# Tracing mutations in a minibinder against copper-exporting P-type ATPase A

The target was copper-exporting P-type ATPase A from Enterobacteriaceae, possibly just one domain of it.

Target sequence: MKIITLIACLLLPLWTQAANQKVVLDIQNMTCSLCVISVNQALRETDGVIKAKSSLKTRQAEAIVPEGFSTDTLLNAVAKTGYTATLNRIEPQ

Starting minibinder: PESPIEAFYKMNKIIFQKLPSSGGGENEEEVERLMELFERIFDKLEEAAKKNPEKVMEIIEKAIKRVEKEVKDVKSAIKILKELEGELEKINS

The predicted pose of the binder on its target:
Amino acid sequence: MKIITLIACLLLPLWTQAANQKVVLDIQNMTCSLCVISVNQALRETDGVIKAKSSLKTRQAEAIVPEGFSTDTLLNAVAKTGYTATLNRIEPQ
Amino acid sequence: PESPIEAFYKMNKIIFQKLPSSGGGENEEEVERLMELFERIFDKLEEAAKKNPEKVMEIIEKAIKRVEKEVKDVKSAIKILKELEGELEKINS
Repeated sequence: MKIITLIACLLLPLWTQAANQKVVLDIQNMTCSLCVISVNQALRETDGVIKAKSSLKTRQAEAIVPEGFSTDTLLNAVAKTGYTATLNRIEPQ
Repeated sequence: PESPIEAFYKMNKIIFQKLPSSGGGENEEEVERLMELFERIFDKLEEAAKKNPEKVMEIIEKAIKRVEKEVKDVKSAIKILKELEGELEKINS
């Protein structure tokens, strides 16, 4: 059994871990359509955010970002709109 | 000076200001439908703005004037947005 072959197999999955993740945020008091657009804009204008979707129905915002992206960066972006976000979950994409 | 992306978000906010009711009485499904359409157009707008930002800005400014004049409901908003989408596709093609 070749040690080099074993090491190469272990390293390859690490290189593919540059995949995306979905960060789901709960948004307090996002009860109007204008609020939804403002939150969505703030997320999309944040560097590294690939897609953003905000829902009035669930009062949640979703951002597609590279794996390992700072969730605090997203919380701060939403905070600048005057709404409070908390992390709900992170899902692999 | 305002970027094409900033102008697009301005247009989206004007659309929601013209829709019936804000403050929690809005049809959440209609908001979701519009948000999905905004995201689809946004992707095409980003691409088009890299190719011809001045033309994209002209197209958006024209769309804003139509929104102010013509939007009364979700259907009229979708009509204008789909025409905007078509103009962006011509730049990208």

Every structure below, and every gain, loss or tie, was estimated by computation rather than measured.

## 1. Glutamate in place of Gly24

Gly24, in a binder loop, only grazed the target's Thr31. With glutamate there, the variant ranked lower and could not be placed reliably on the target. The loop may need glycine's flexibility or small size.

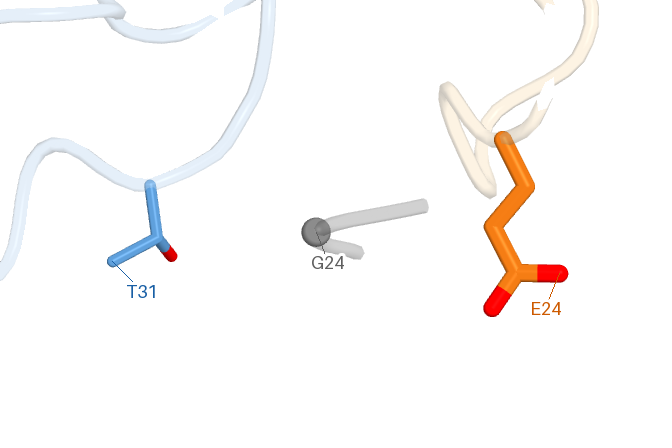
Glutamate at 24 near target Thr31, overlaid on the parent's pose, with the old side chain gray, the new one orange and target residues blue. Here and below, any dashes link polar atoms that lie close in one sampled model; some don't hold up in repeat predictions, and the text doesn't count them.

## 2. Glutamate in place of Met35

Met35, on the binder's second helix, rested against target Val36 and Asn40. Predicted affinity fell sharply, and the binding mode became uncertain. Burying a charge where methionine had offered a greasy surface was probably costly.

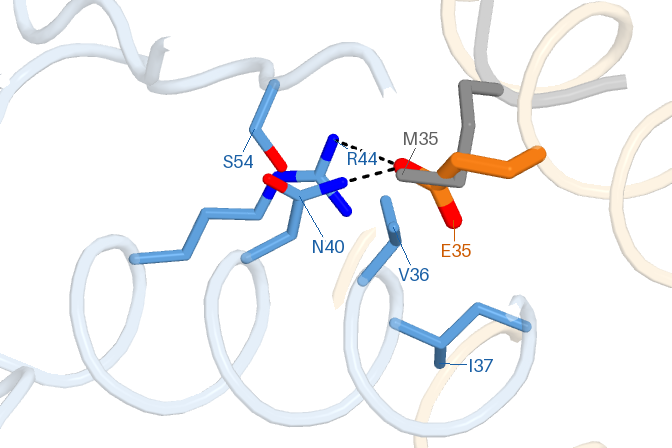
Glutamate at 35 with target Val36, Ile37, Asn40, Arg44 and Ser54.

## 3. Glutamine in place of Glu28

Glu28, also on the second helix, lay against Leu56 and Lys57 in a target loop. This variant ranked worse, with no dependable placement. Glutamine has a similar shape but no charge, which suggests that the acid mattered beside this basic loop.

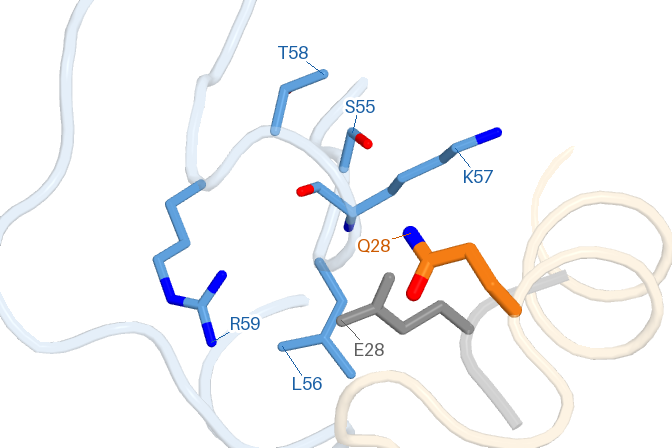
Glutamine at 28, overlaid on the parent's pose, with target Ser55 through Arg59.

## 4. Alanine in place of Glu32

One turn further along, the binder's Glu32 hydrogen-bonded to target Ser55. The mutation was expected to reduce affinity greatly. No convincing complex emerged, perhaps because alanine's methyl group cannot supply that bond.

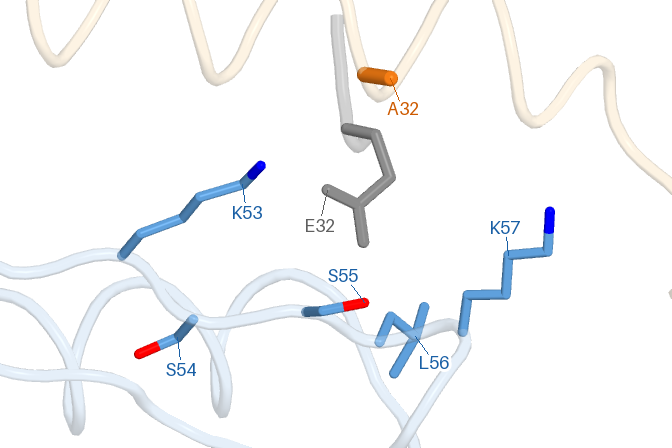
Alanine at 32, overlaid on the parent's pose, with target Lys53 through Lys57.

## 5. Aspartate in place of Glu32

This mutation shortened the binder's link to target Ser55 by one carbon while keeping its charge. Predicted affinity rose substantially, and the variant became the parent sequence.

Asp32 retained the Ser55 hydrogen bond, nestled against Ser55 and Leu56, and added hydrogen bonds to the backbone of Leu56 and Lys57. The shorter acid apparently sat at the right distance to accept bonds from the loop's backbone amides. Elsewhere, binder Glu29 gained a salt bridge to target Lys57, while binder Tyr9 lost contact with target Arg44.

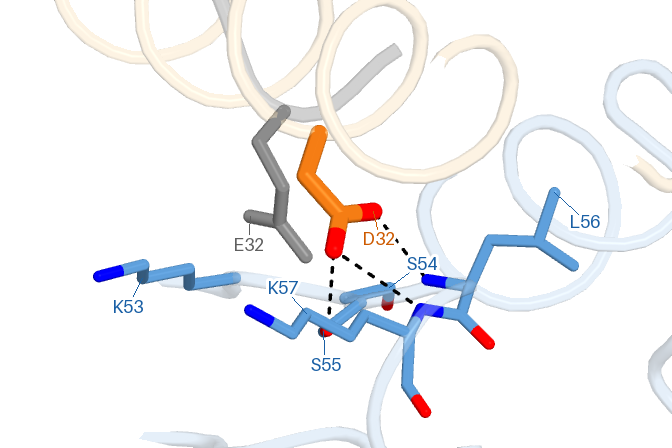
Aspartate at 32 with target Lys53 through Lys57.

## 6. Tryptophan in place of Phe42

Phe42, on the binder's second helix, leaned on target Arg44. The variant ranked far lower. Tryptophan still met Arg44, so the contacts left the drop unexplained, though the larger ring may have fitted awkwardly.

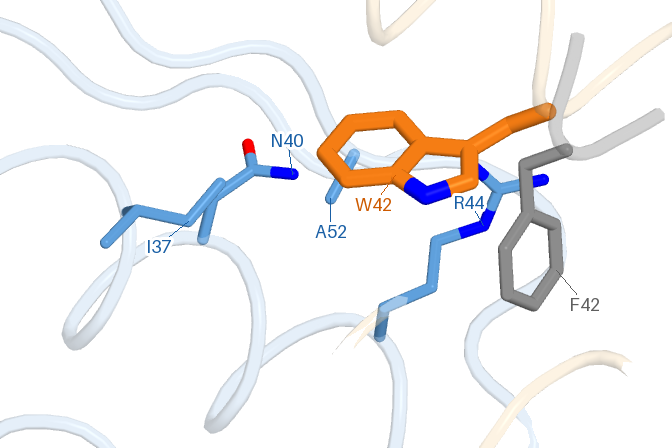
Tryptophan at 42 with target Ile37, Asn40, Arg44 and Ala52.

## 7. Tryptophan in place of Lys13

From the binder's first helix, Lys13 lay across target Ile37 and hydrogen-bonded to Gln41. Predicted affinity dropped steeply, and the model found no trustworthy arrangement. A rigid ring probably could not imitate lysine's flexible stem and polar tip.

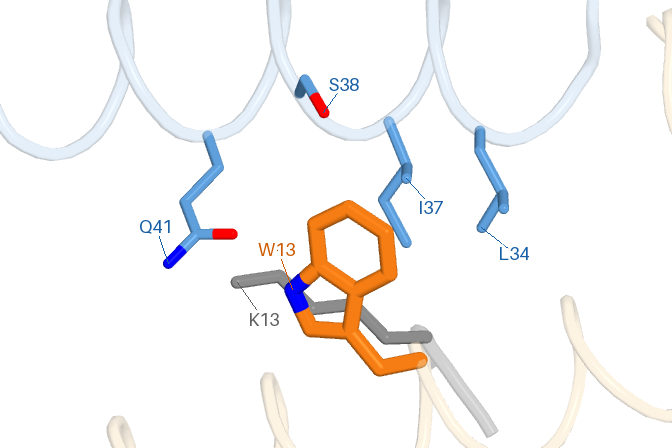
Tryptophan at 13, overlaid on the parent's pose, with target Leu34, Ile37, Ser38 and Gln41.

## 8. Tryptophan in place of Asp32

The binder's Asp32 held target Ser55, Leu56 and Lys57 through side-chain and backbone hydrogen bonds. Tryptophan ranked much worse and left the complex poorly defined. It lacks the acid's acceptor oxygens and was likely too bulky for this close approach.

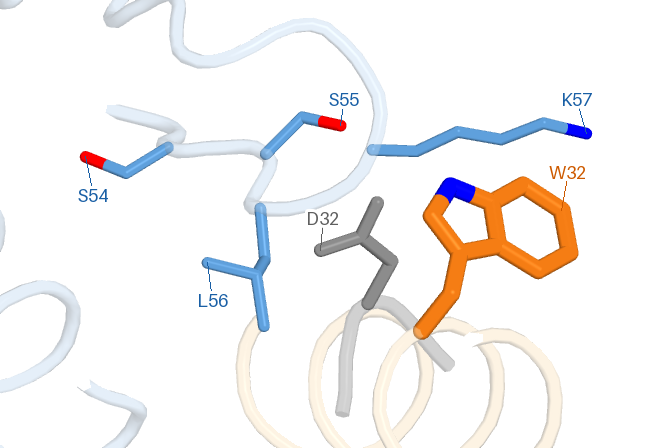
Tryptophan at 32 with target Ser54 through Lys57.

## 9. Valine in place of Asn12

Asn12, on the binder's first helix, made only glancing contact with target Ile37 in the current parent. Valine was expected to enhance affinity, and this variant took over as the parent sequence.

Val12 settled against Ile37, plausibly because a nonpolar side chain suits isoleucine better than an amide does. Binder Tyr9 also gained packing on target Asn40 and Arg44 and a hydrogen bond to Asn40. Meanwhile, binder Glu39 lost its salt bridge to Arg44 and its contact with target Ala52.

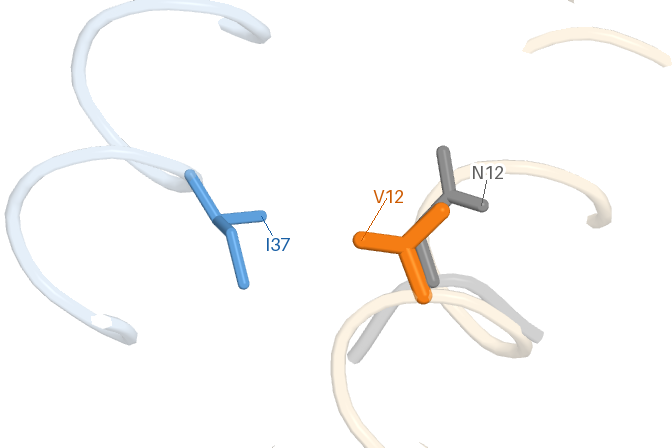
Valine at 12 with target Ile37.

## 10. Tryptophan in place of Phe42, alongside Val12

In the new parent, binder Phe42 still rested on target Arg44. Enlarging the ring lowered predicted affinity. Trp42 kept that contact, binder Ile5 also reached Arg44, and binder Glu36 formed a salt bridge with target Lys53. However, binder Glu39 lost a hydrogen bond to the backbone of target Ser54, hinting that the extra bulk shifted the interface.

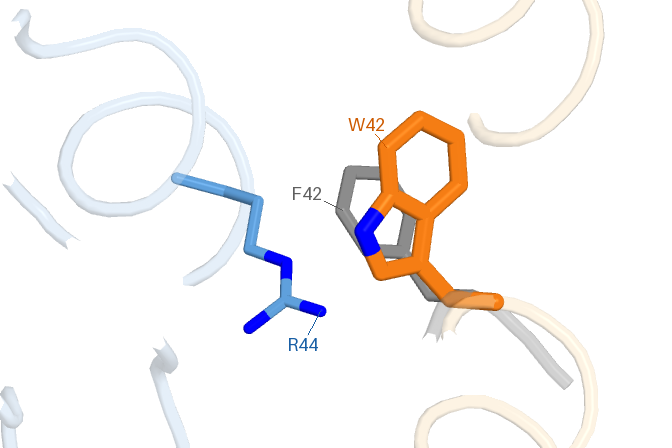
Tryptophan at 42 with target Arg44.

## 11. Aspartate in place of Glu28

By now, binder Glu28 formed a salt bridge with target Arg59 as well as touching Leu56 and Lys57. The shorter acid ranked far worse. Asp28 still touched both loop residues but made no bridge to Arg59, which was presumably out of reach. The same shortening that helped at position 32 hurt here.

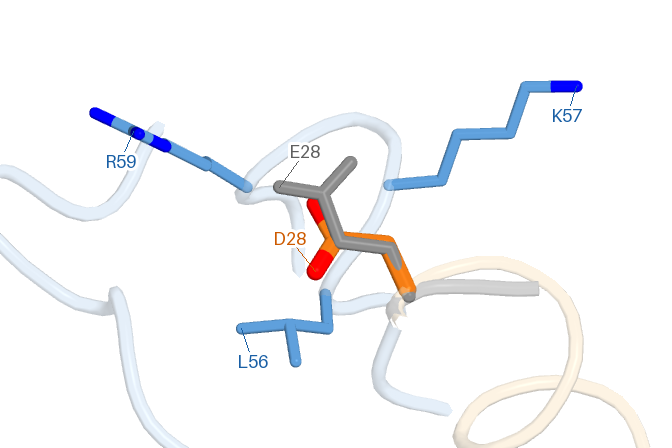
Aspartate at 28 with target Leu56, Lys57 and Arg59.

## 12. Glycine in place of Lys13

Binder Lys13 now spanned target Leu34 and Ile37 while bonding to Gln41. Removing its side chain was expected to reduce affinity severely, and no reliable complex was predicted. Glycine offers none of those side-chain contacts and may also have loosened the helix.

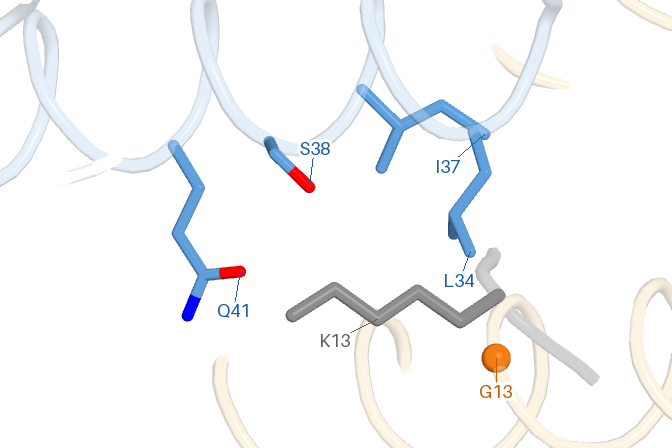
Glycine at 13 with target Leu34, Ile37, Ser38 and Gln41.

## 13. Glutamine in place of Glu28, alongside Val12 and Asp32

This mutation removed the binder charge paired with target Arg59, at the position that also contacted Leu56 and Lys57. Predicted affinity fell a long way. Gln28 lacked the salt bridge and merely brushed the two loop residues. Binder Asp32 also let go of target Ser55, and binder Val31 of target Ser33. Taken with the aspartate result, this suggested that position 28 needed both charge and length.

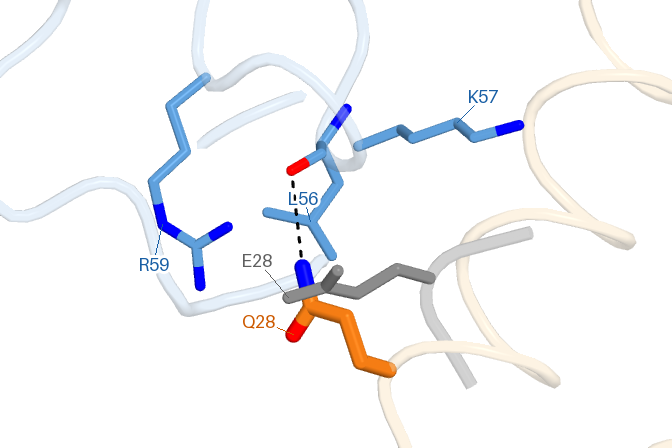
Glutamine at 28 with target Leu56, Lys57 and Arg59.

## 14. Isoleucine in place of Phe38

Phe38, on the binder's second helix, had touched target Ile37 in the starting design but had no consistent target contact in this parent. The isoleucine variant ranked higher and was carried forward as the parent sequence.

Ile38 made no lasting contact either. Binder Tyr9, however, gained hydrogen bonds to target Arg44 and the backbone of Asn40, while binder Asp43 lost its salt bridge to Arg44. The benefit was probably indirect, perhaps from a change in how the binder's helices packed together.

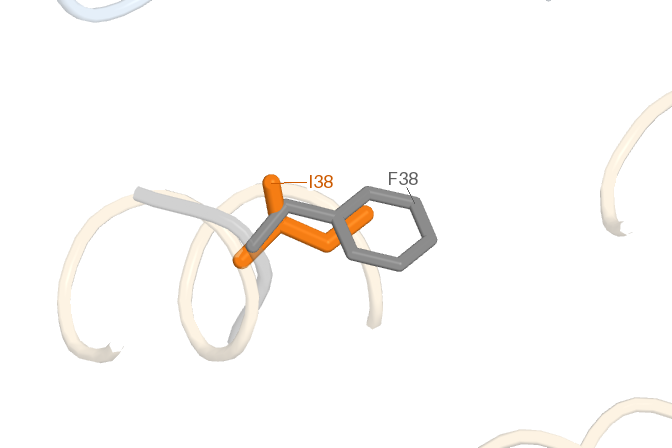
Isoleucine at 38, with no target residue near enough to draw.

## 15. Tryptophan in place of Phe42, alongside Ile38

Binder Phe42 continued to lie against target Arg44. In this background, tryptophan ranked much lower. It touched target Gln41 as well as Arg44, and binder Asp43 regained its Arg44 salt bridge. But binder Tyr9 lost its hold on Arg44 and a hydrogen bond to target Asn40. As before, the larger ring seemed a poor fit, even though it reached more of the target.

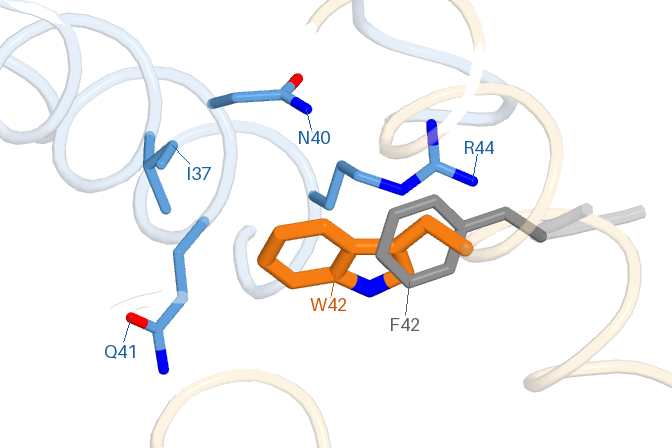
Tryptophan at 42 with target Ile37, Asn40, Gln41 and Arg44.

## 16. Asparagine in place of Lys13

Binder Lys13 still covered target Leu34 and Ile37 and bonded to Gln41. With asparagine, predicted affinity plunged and the binder's position became unclear. Asparagine can form hydrogen bonds, but is short and uncharged. All three replacements at this position pointed to a need for lysine's long, flexible chain and charged end.

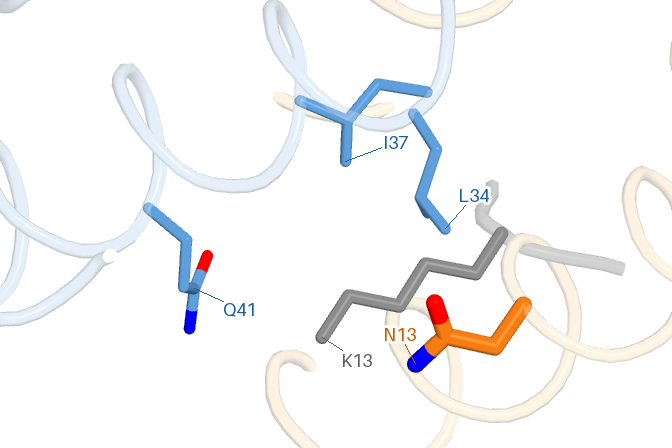
Asparagine at 13 with target Leu34, Ile37 and Gln41.

## 17. Arginine in place of Glu58

Glu58, on the binder's third helix, had no regular contact with the target. Reversing its charge left predicted affinity essentially unchanged, and the parent sequence was retained. Arg58 also stayed clear of the target, which likely explained the tie.

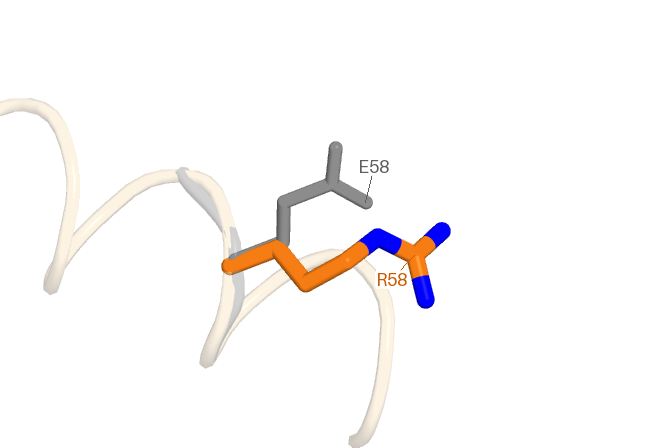
Arginine at 58, with no target residue near enough to draw.

## 18. Asparagine in place of Tyr9

Tyr9, on the binder's first helix, contacted target Ile37, Asn40, Gln41 and Arg44, and hydrogen-bonded to Asn40 and Arg44. The variant ranked far lower and had no well-defined binding mode. Asparagine probably could neither cover the ring's footprint nor reach as far as its hydroxyl.

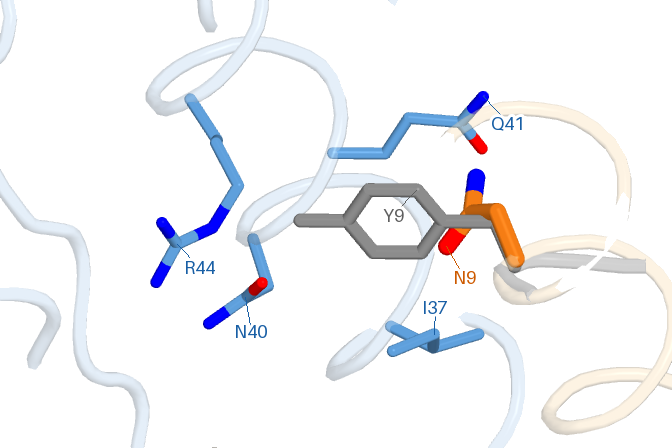
Asparagine at 9, overlaid on the parent's pose, with target Ile37, Asn40, Gln41 and Arg44.

## What the predictions favor

The best design was variant 14, carrying Val12, Asp32 and Ile38. It ranked far above the starting minibinder, and its interface was predicted with confidence.

Final sequence: PESPIEAFYKMVKIIFQKLPSSGGGENEEEVDRLMELIERIFDKLEEAAKKNPEKVMEIIEKAIKRVEKEVKDVKSAIKILKELEGELEKINS

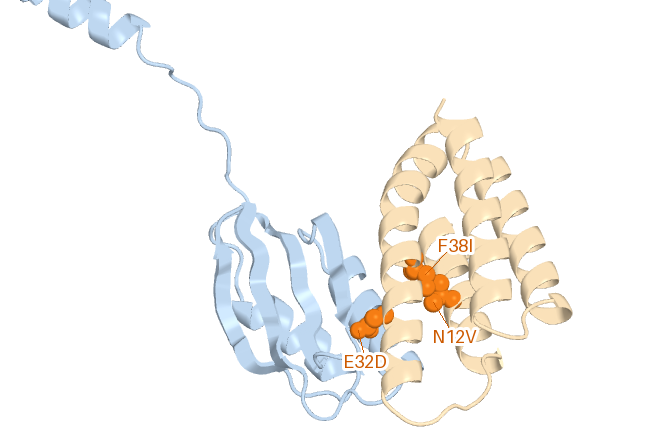
The final complex, with the target pale blue, the binder pale orange and the mutated side chains as orange spheres.

Along the target helix bearing Ile37, the predictions favor nonpolar packing combined with well-placed hydrogen bonds. On the binder, that means valine at 12 against target Ile37, methionine at 35 against Val36, Ile37 and Asn40, tyrosine at 9 bonding to Asn40 and Arg44, and lysine at 13 reaching Gln41. Phenylalanine suits position 42 beside target Arg44, and isoleucine appears to help indirectly at 38. Binder Phe16 and Val31 add packing around target Ser33, though neither was mutated.

At the target's Ser55 to Arg59 stretch, the predictions favor acids of specific lengths: a short aspartate at binder position 32 to engage the backbone, and a longer glutamate at 28 to reach Arg59. In the final model, binder Glu29, Asp43 and Glu46 also paired with target Lys57, Lys51 and Arg44, respectively.

The changes to avoid, by these predictions, are glutamate at binder positions 24 or 35, tryptophan at 13, 32 or 42, loss of the acid at 28 or 32, and shorter side chains at 9, 13 or 28.